The target is the CRISPR-associated endonuclease Cas2 from Halomonas.

Target sequence: MAVTGVNWLVCYDIRDSRRLRRVHRCCRHWGMPLQRSVFACALKAEDLGVMIEELRSLMDEGEDDVRLYPIEDLANAIIQGTTRLPLMVESLIRMQQQGIVDDDREPEG

Starting nanobody, numbered sequentially along the chain: QVQLVESGGGLVQAEGSLRLSCLVSGDISDGGASGWYRQAPGKQREFVARITFAGLIGYADSVRGRFTISKDNSKKTLYLQMGSLQPEDTAVYYCRLRSYGSYWGQGTQVTVSS

All structures and effects on binding are computed, and none has been tested by experiment.

## Mutant R98D

R98D, in CDR3, is predicted to be very harmful. In the starting design, the first template, R98 lies against target W30, hydrogen-bonds to the A42 backbone and forms a salt bridge with D47. The mutant has no reliably modeled pose, plausibly because aspartate repels D47.

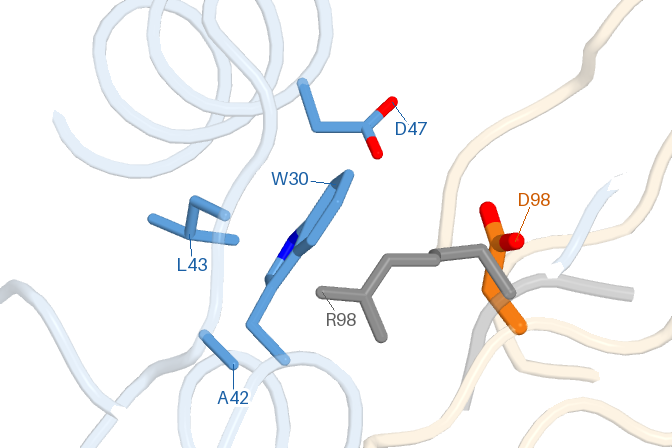
R98D near target W30, A42 and D47, with the old side chain gray, the new one orange and target residues blue. Throughout, dashed lines are the polar contacts of just the one model drawn; the description keeps to bonds found in a majority of the models.

## Mutant F53W

The CDR2 substitution F53W is expected to enhance affinity and enters the template. Tryptophan keeps phenylalanine's contacts with target R25, C26, H29 and E54, reaches R22 and adds a hydrogen bond to H29. Its larger ring and indole NH seem to outweigh two losses: binder D30's backbone bond to H29 and binder A54's contact with L58.

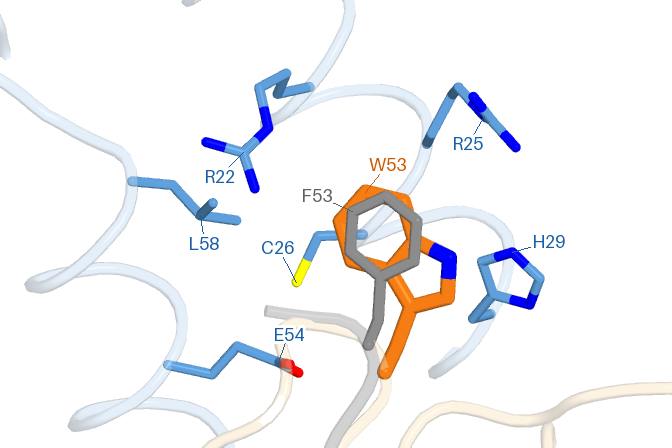
F53W among target R22, R25, C26, H29 and E54.

## Mutant A54Y

A54Y, also in CDR2, gives a poorer predicted binder. Tyrosine keeps alanine's interactions with target E54 and adds R22, C26 and L58. However, binder W53 loses C26 and its backbone bond to E54, and binder L56 loses S57, suggesting that the ring crowds the loop.

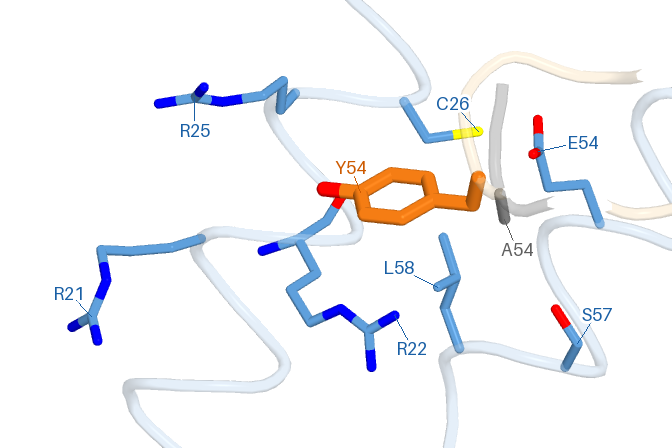
A54Y near target R22, C26, E54 and L58.

## Mutant S102G

The calculation strongly disfavors S102G in CDR3. Serine hydrogen-bonds to target D104, whereas glycine makes no lasting contact, although binder Y100 gains target M88. Removing the side chain may both cost a foothold and loosen the loop.

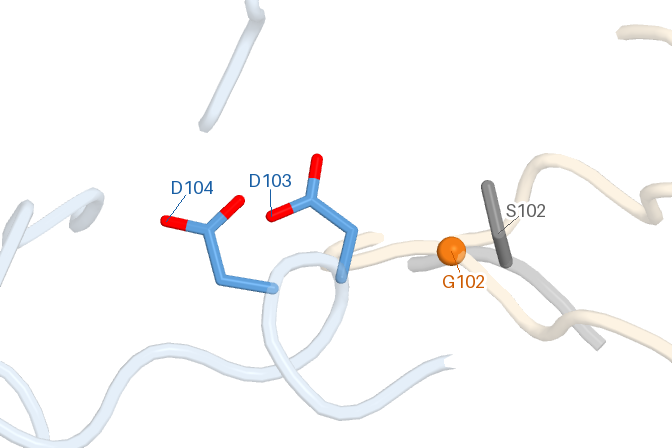
S102G beside target D103 and D104.

## Mutant R50I/T52N

With R50I and T52N in CDR2, the nanobody is predicted to bind much worse. In the template, R50 rests against target V50 and T52 hydrogen-bonds to target E54. The mutant cannot be placed with confidence, and either substitution could be responsible.

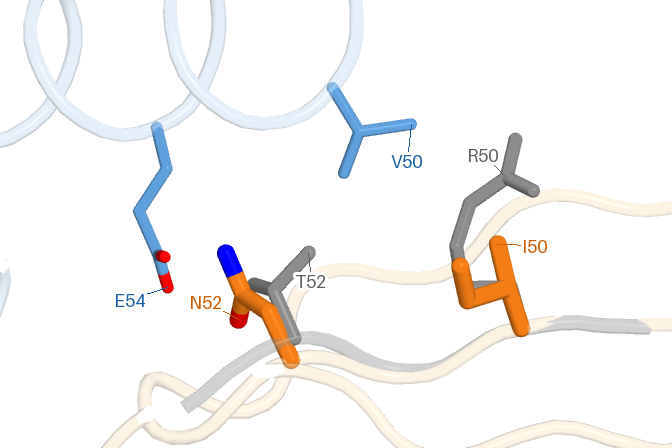
R50I and T52N laid onto the template's pose, near target V50 and E54.

## Mutant S34D/A54T

Combining S34D in CDR1 with A54T in CDR2 is expected to reduce affinity. Position 34 stays out of steady contact, while threonine adds a hydrogen bond to target E54 and touches L58. Yet the pose shifts, and binder G32, A33 and L56 lose target H29, W30 and S57, respectively. Bulk at 54 may again be unwelcome, though the new charge could also contribute.

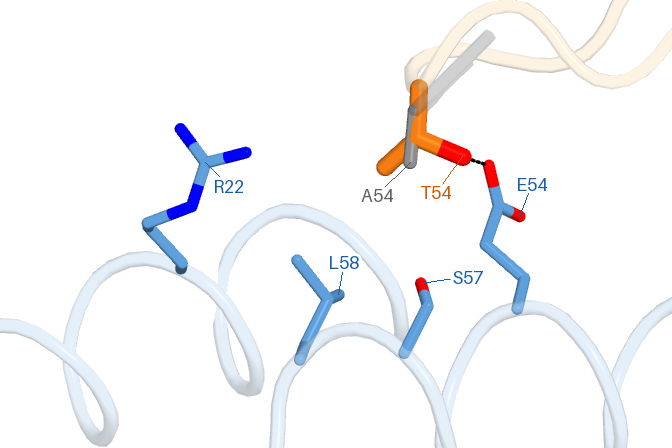
A54T near target R22, E54, S57 and L58.

## Mutant G31Y/L56Q

G31Y in CDR1 and L56Q in CDR2 together make a far poorer predicted binder. Position 31 only grazes target H29 before and after. Leucine lies snugly along the helix at target E53, E54 and S57, which glutamine merely brushes. That lost packing is a plausible cause, despite binder D30 gaining a salt bridge with R25 and contact with H29.

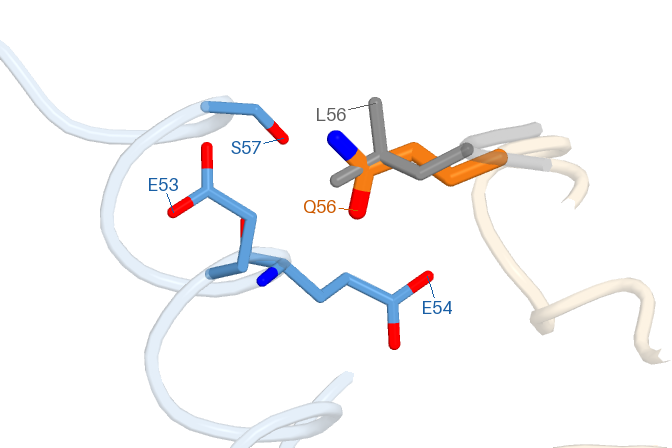
L56Q beside target E53, E54 and S57.

## Mutant G101N/Y103F

The CDR3 pair G101N and Y103F is favored by the calculation, and both join the template. Glycine only skims target D102, while asparagine settles against target D104. Neither aromatic residue at 103 holds a contact, and binder Y100 trades target L92 for M88. The added contact may help, but the pair's contributions cannot be separated.

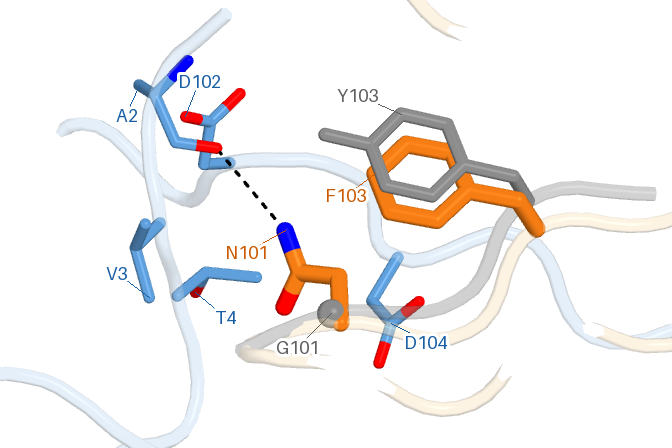
G101N and Y103F with target D102, D104 and nearby residues.

## Mutant G31L/G32Q

Making G31L and G32Q in CDR1 is predicted to be harmful. Leucine finds no stable partner, and glutamine replaces G32's backbone hydrogen bond to target H29 with simple packing. Binder D30 gains bonds to R25 and H29, apparently too little to compensate. The loop may need glycine's conformational freedom.

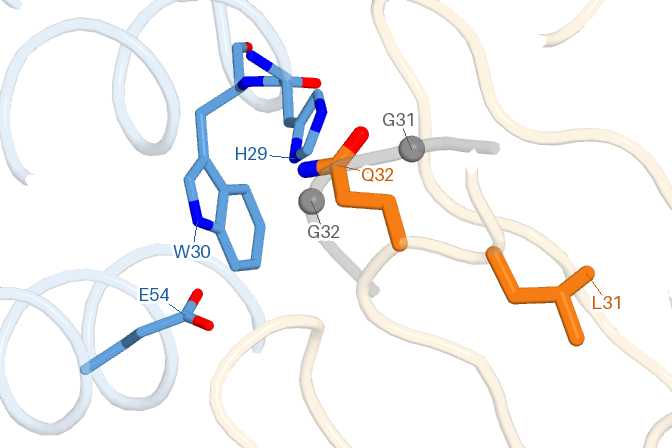
G31L and G32Q near target H29, W30 and E54.

## Mutant R50P/L56W

R50P with L56W, both in CDR2, is expected to reduce affinity sharply. No dependable pose remains to preserve R50's salt bridge with target E46 or L56's fit along E53, E54 and S57. Proline removes the charge and may distort the strand, while tryptophan may be too large.

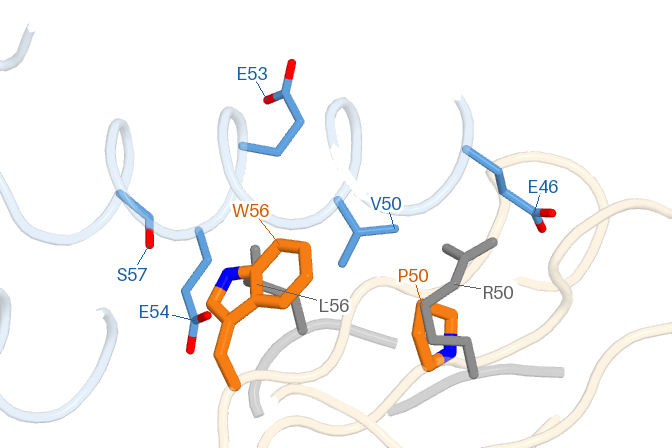
R50P and L56W near target E46, V50, E53, E54 and S57.

## Mutant T52I

On its own, T52I in CDR2 is predicted to be highly harmful. Threonine both touches and hydrogen-bonds to target E54, but the isoleucine mutant yields no trustworthy complex. Since both residues are β-branched, the missing hydroxyl or the extra bulk probably matters.

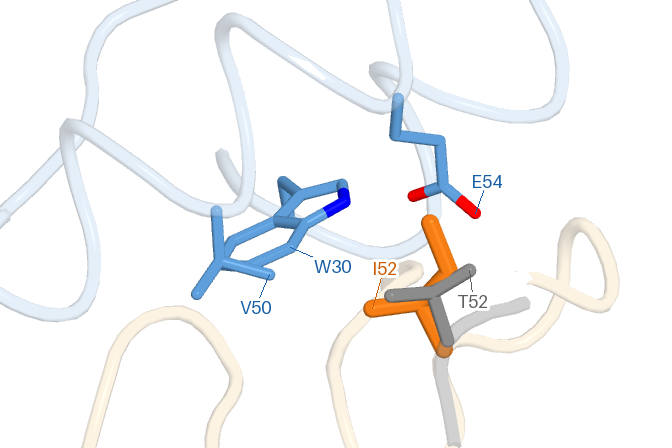
T52I laid onto the template's pose, near target W30, V50 and E54.

## Mutant A33S

A33S in CDR1 is predicted to be harmless but no improvement, so alanine stays. Both small side chains sit against target W30, and the hydroxyl finds no hydrogen-bond partner on the target.

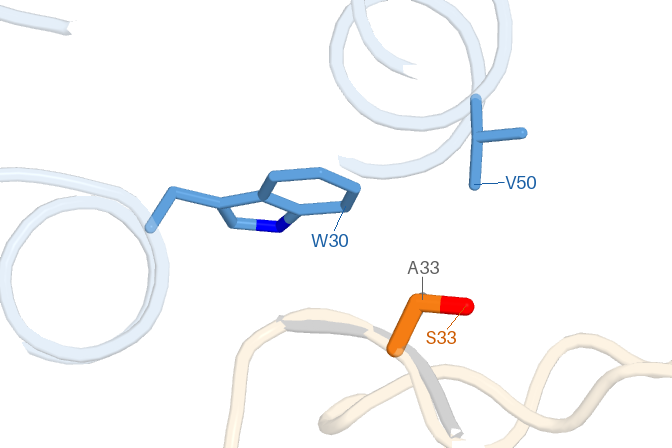
A33S beside target W30 and V50.

## Mutant R98L

The CDR3 mutant R98L is predicted to bind worse. Leucine still touches target W30 and D47 but cannot make arginine's salt bridge to D47 or hydrogen bond to the A42 backbone. Binder Y37 and R50 also lose their bonds to E46. Hydrophobic contact alone appears insufficient here.

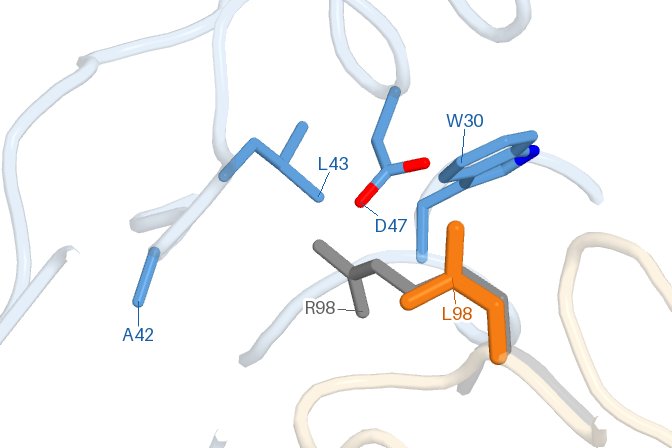
R98L among target W30, A42, L43 and D47.

## Mutant G31S/R98S

The calculation disfavors G31S in CDR1 combined with R98S in CDR3. Position 31 remains only lightly in touch with target H29. Serine at 98 keeps W30 but loses A42 and D47, which fits a need for arginine's reach and charge, though G31S may contribute.

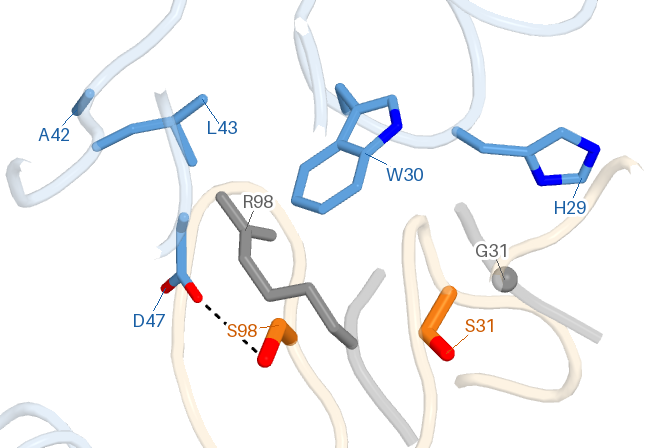
G31S and R98S near target H29, W30, A42 and D47.

## Mutant G55Y

G55Y in CDR2 is expected to leave affinity about unchanged and is not retained. Glycine and tyrosine alike hardly reach target E54, so the ring probably faces solvent.

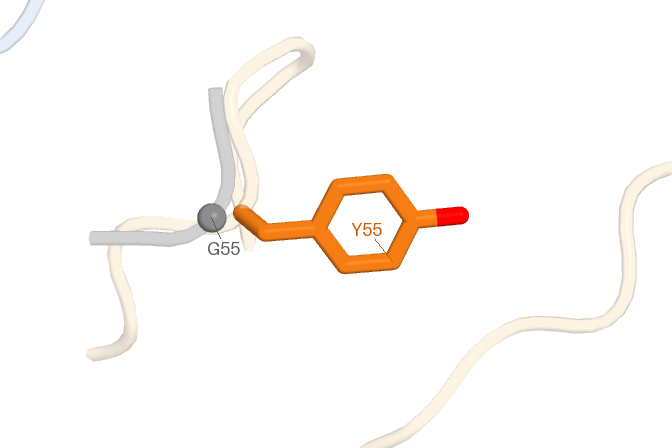
G55Y, with no target residue close enough to be drawn.

## Mutant T52E

T52E in CDR2 produces a much poorer predicted binder. The template's hydrogen bond to target E54 gives way to an uncertain pose. Glutamate would bring a longer, negative side chain up to another carboxylate, a likely mismatch in both size and charge.

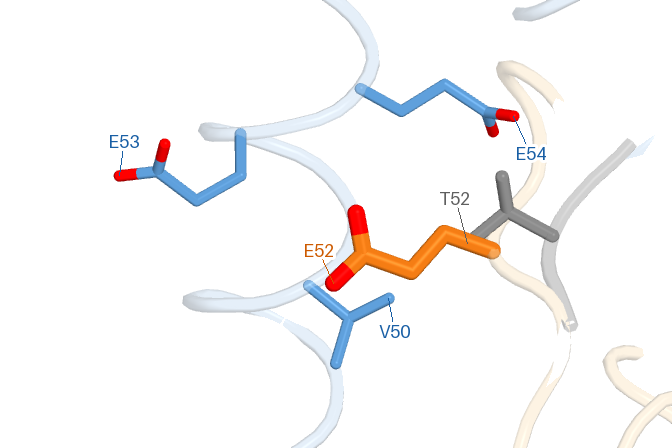
T52E laid onto the template's pose, near target V50, E53 and E54.

## Mutant S102L

S102L in CDR3 is predicted to be helpful and is carried into the template. Serine by now only brushes target D47 and D104, whereas leucine nestles against D104. Binder R98 gains target L43, and binder Y100 exchanges M88 for V6 and C41. A larger side chain may seat the loop better, consistent with glycine's poor showing.

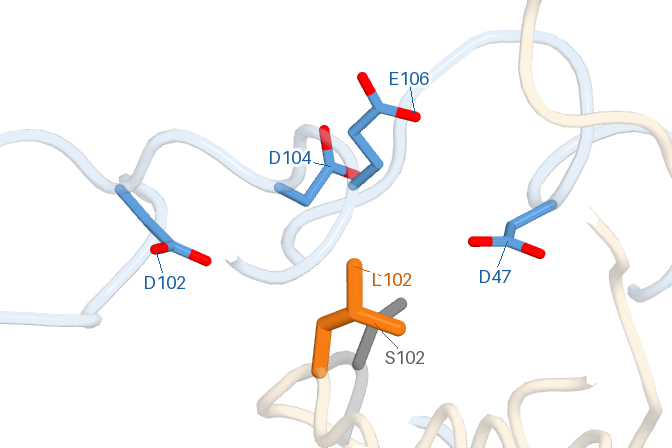
S102L near target D47, D102, D104 and E106.

## Mutant G32A/T52M

Together, G32A in CDR1 and T52M in CDR2 are strongly disfavored by the calculation. The template bonds to target H29 through G32's backbone and to E54 through T52, but the mutant's placement is unreliable. Earlier results make threonine's loss the likelier cause, without clearing G32A.

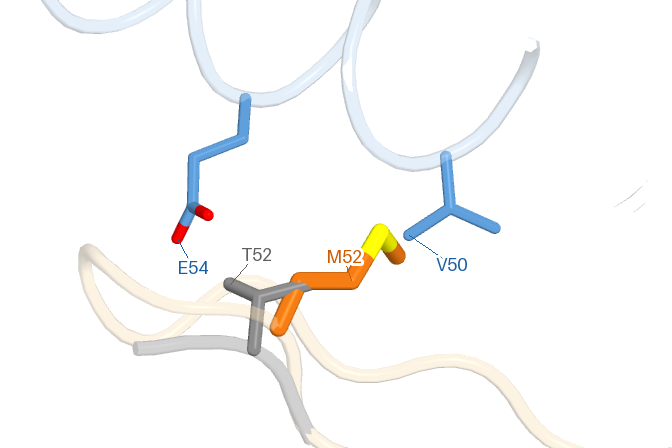
T52M laid onto the template's pose, near target V50 and E54.

## Mutant N101Q/L102W

With N101Q and L102W in CDR3, predicted binding is about the same, and the template stands. N101 has no steady contact by this stage, and glutamine only skims target M95 and D102. Tryptophan leaves target D104 for W30, D47 and D103, hydrogen-bonding to both aspartates. Binder D30 and W53 gain contacts, but binder G32 and W53 lose hydrogen bonds to H29, and Y37 loses its bond to E46. Gains and losses seem to cancel.

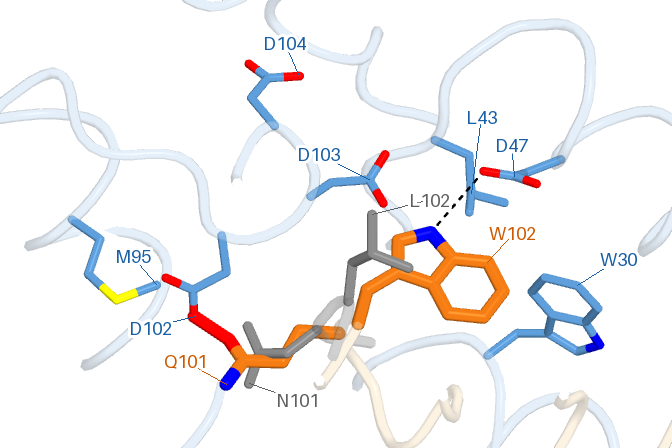
N101Q and L102W near target W30, D47, M95, D102 and D103.

## The resulting design

The best design carries F53W, G101N, S102L and Y103F. It is predicted to bind far better than the starting nanobody, with a confidently modeled interface.

Final sequence: QVQLVESGGGLVQAEGSLRLSCLVSGDISDGGASGWYRQAPGKQREFVARITWAGLIGYADSVRGRFTISKDNSKKTLYLQMGSLQPEDTAVYYCRLRSYNLFWGQGTQVTVSS

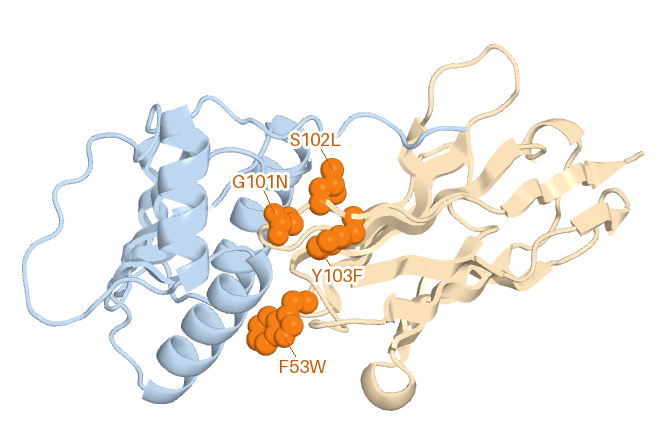
The whole final complex, with the target pale blue, the binder pale orange and side chains differing from the start as orange spheres.

## What the target wants

The predictions favor positive side chains facing the target's acidic helix: binder R50 pairs with E46, and R96 and R98 with D47. R98 also reaches target W30, the A42 backbone and D104, and no replacement tried matches it.

In CDR2, they favor a small hydroxyl-bearing T52 against target E54, and a large aromatic W53 across R22, R25, C26 and H29. Beside these, a small A54 and an aliphatic L56 appear to suit the helix, although position 56 is only varied in pairs. In CDR1, G32 offers its backbone to target H29, and alanine or serine at 33 fits against W30.

In CDR3, Y100 provides an aromatic surface for target V6, G31, M32, C41, A42 and L92, and position 102 favors a substantial side chain such as leucine. In the framework, Y37 bonds to target E46, while R45, Y94 and W104 hold the loop from R105 to P107. Neither Y100 nor these framework residues are probed by substitution.

The calculations argue against replacing T52 or R98, especially with acidic residues, and against bulk at 54 or glycine at 102. Every mutant altering R50, G31 or G32 is also disfavored, though always with a second substitution present. Extra contacts offer little predicted benefit when they displace existing hydrogen bonds.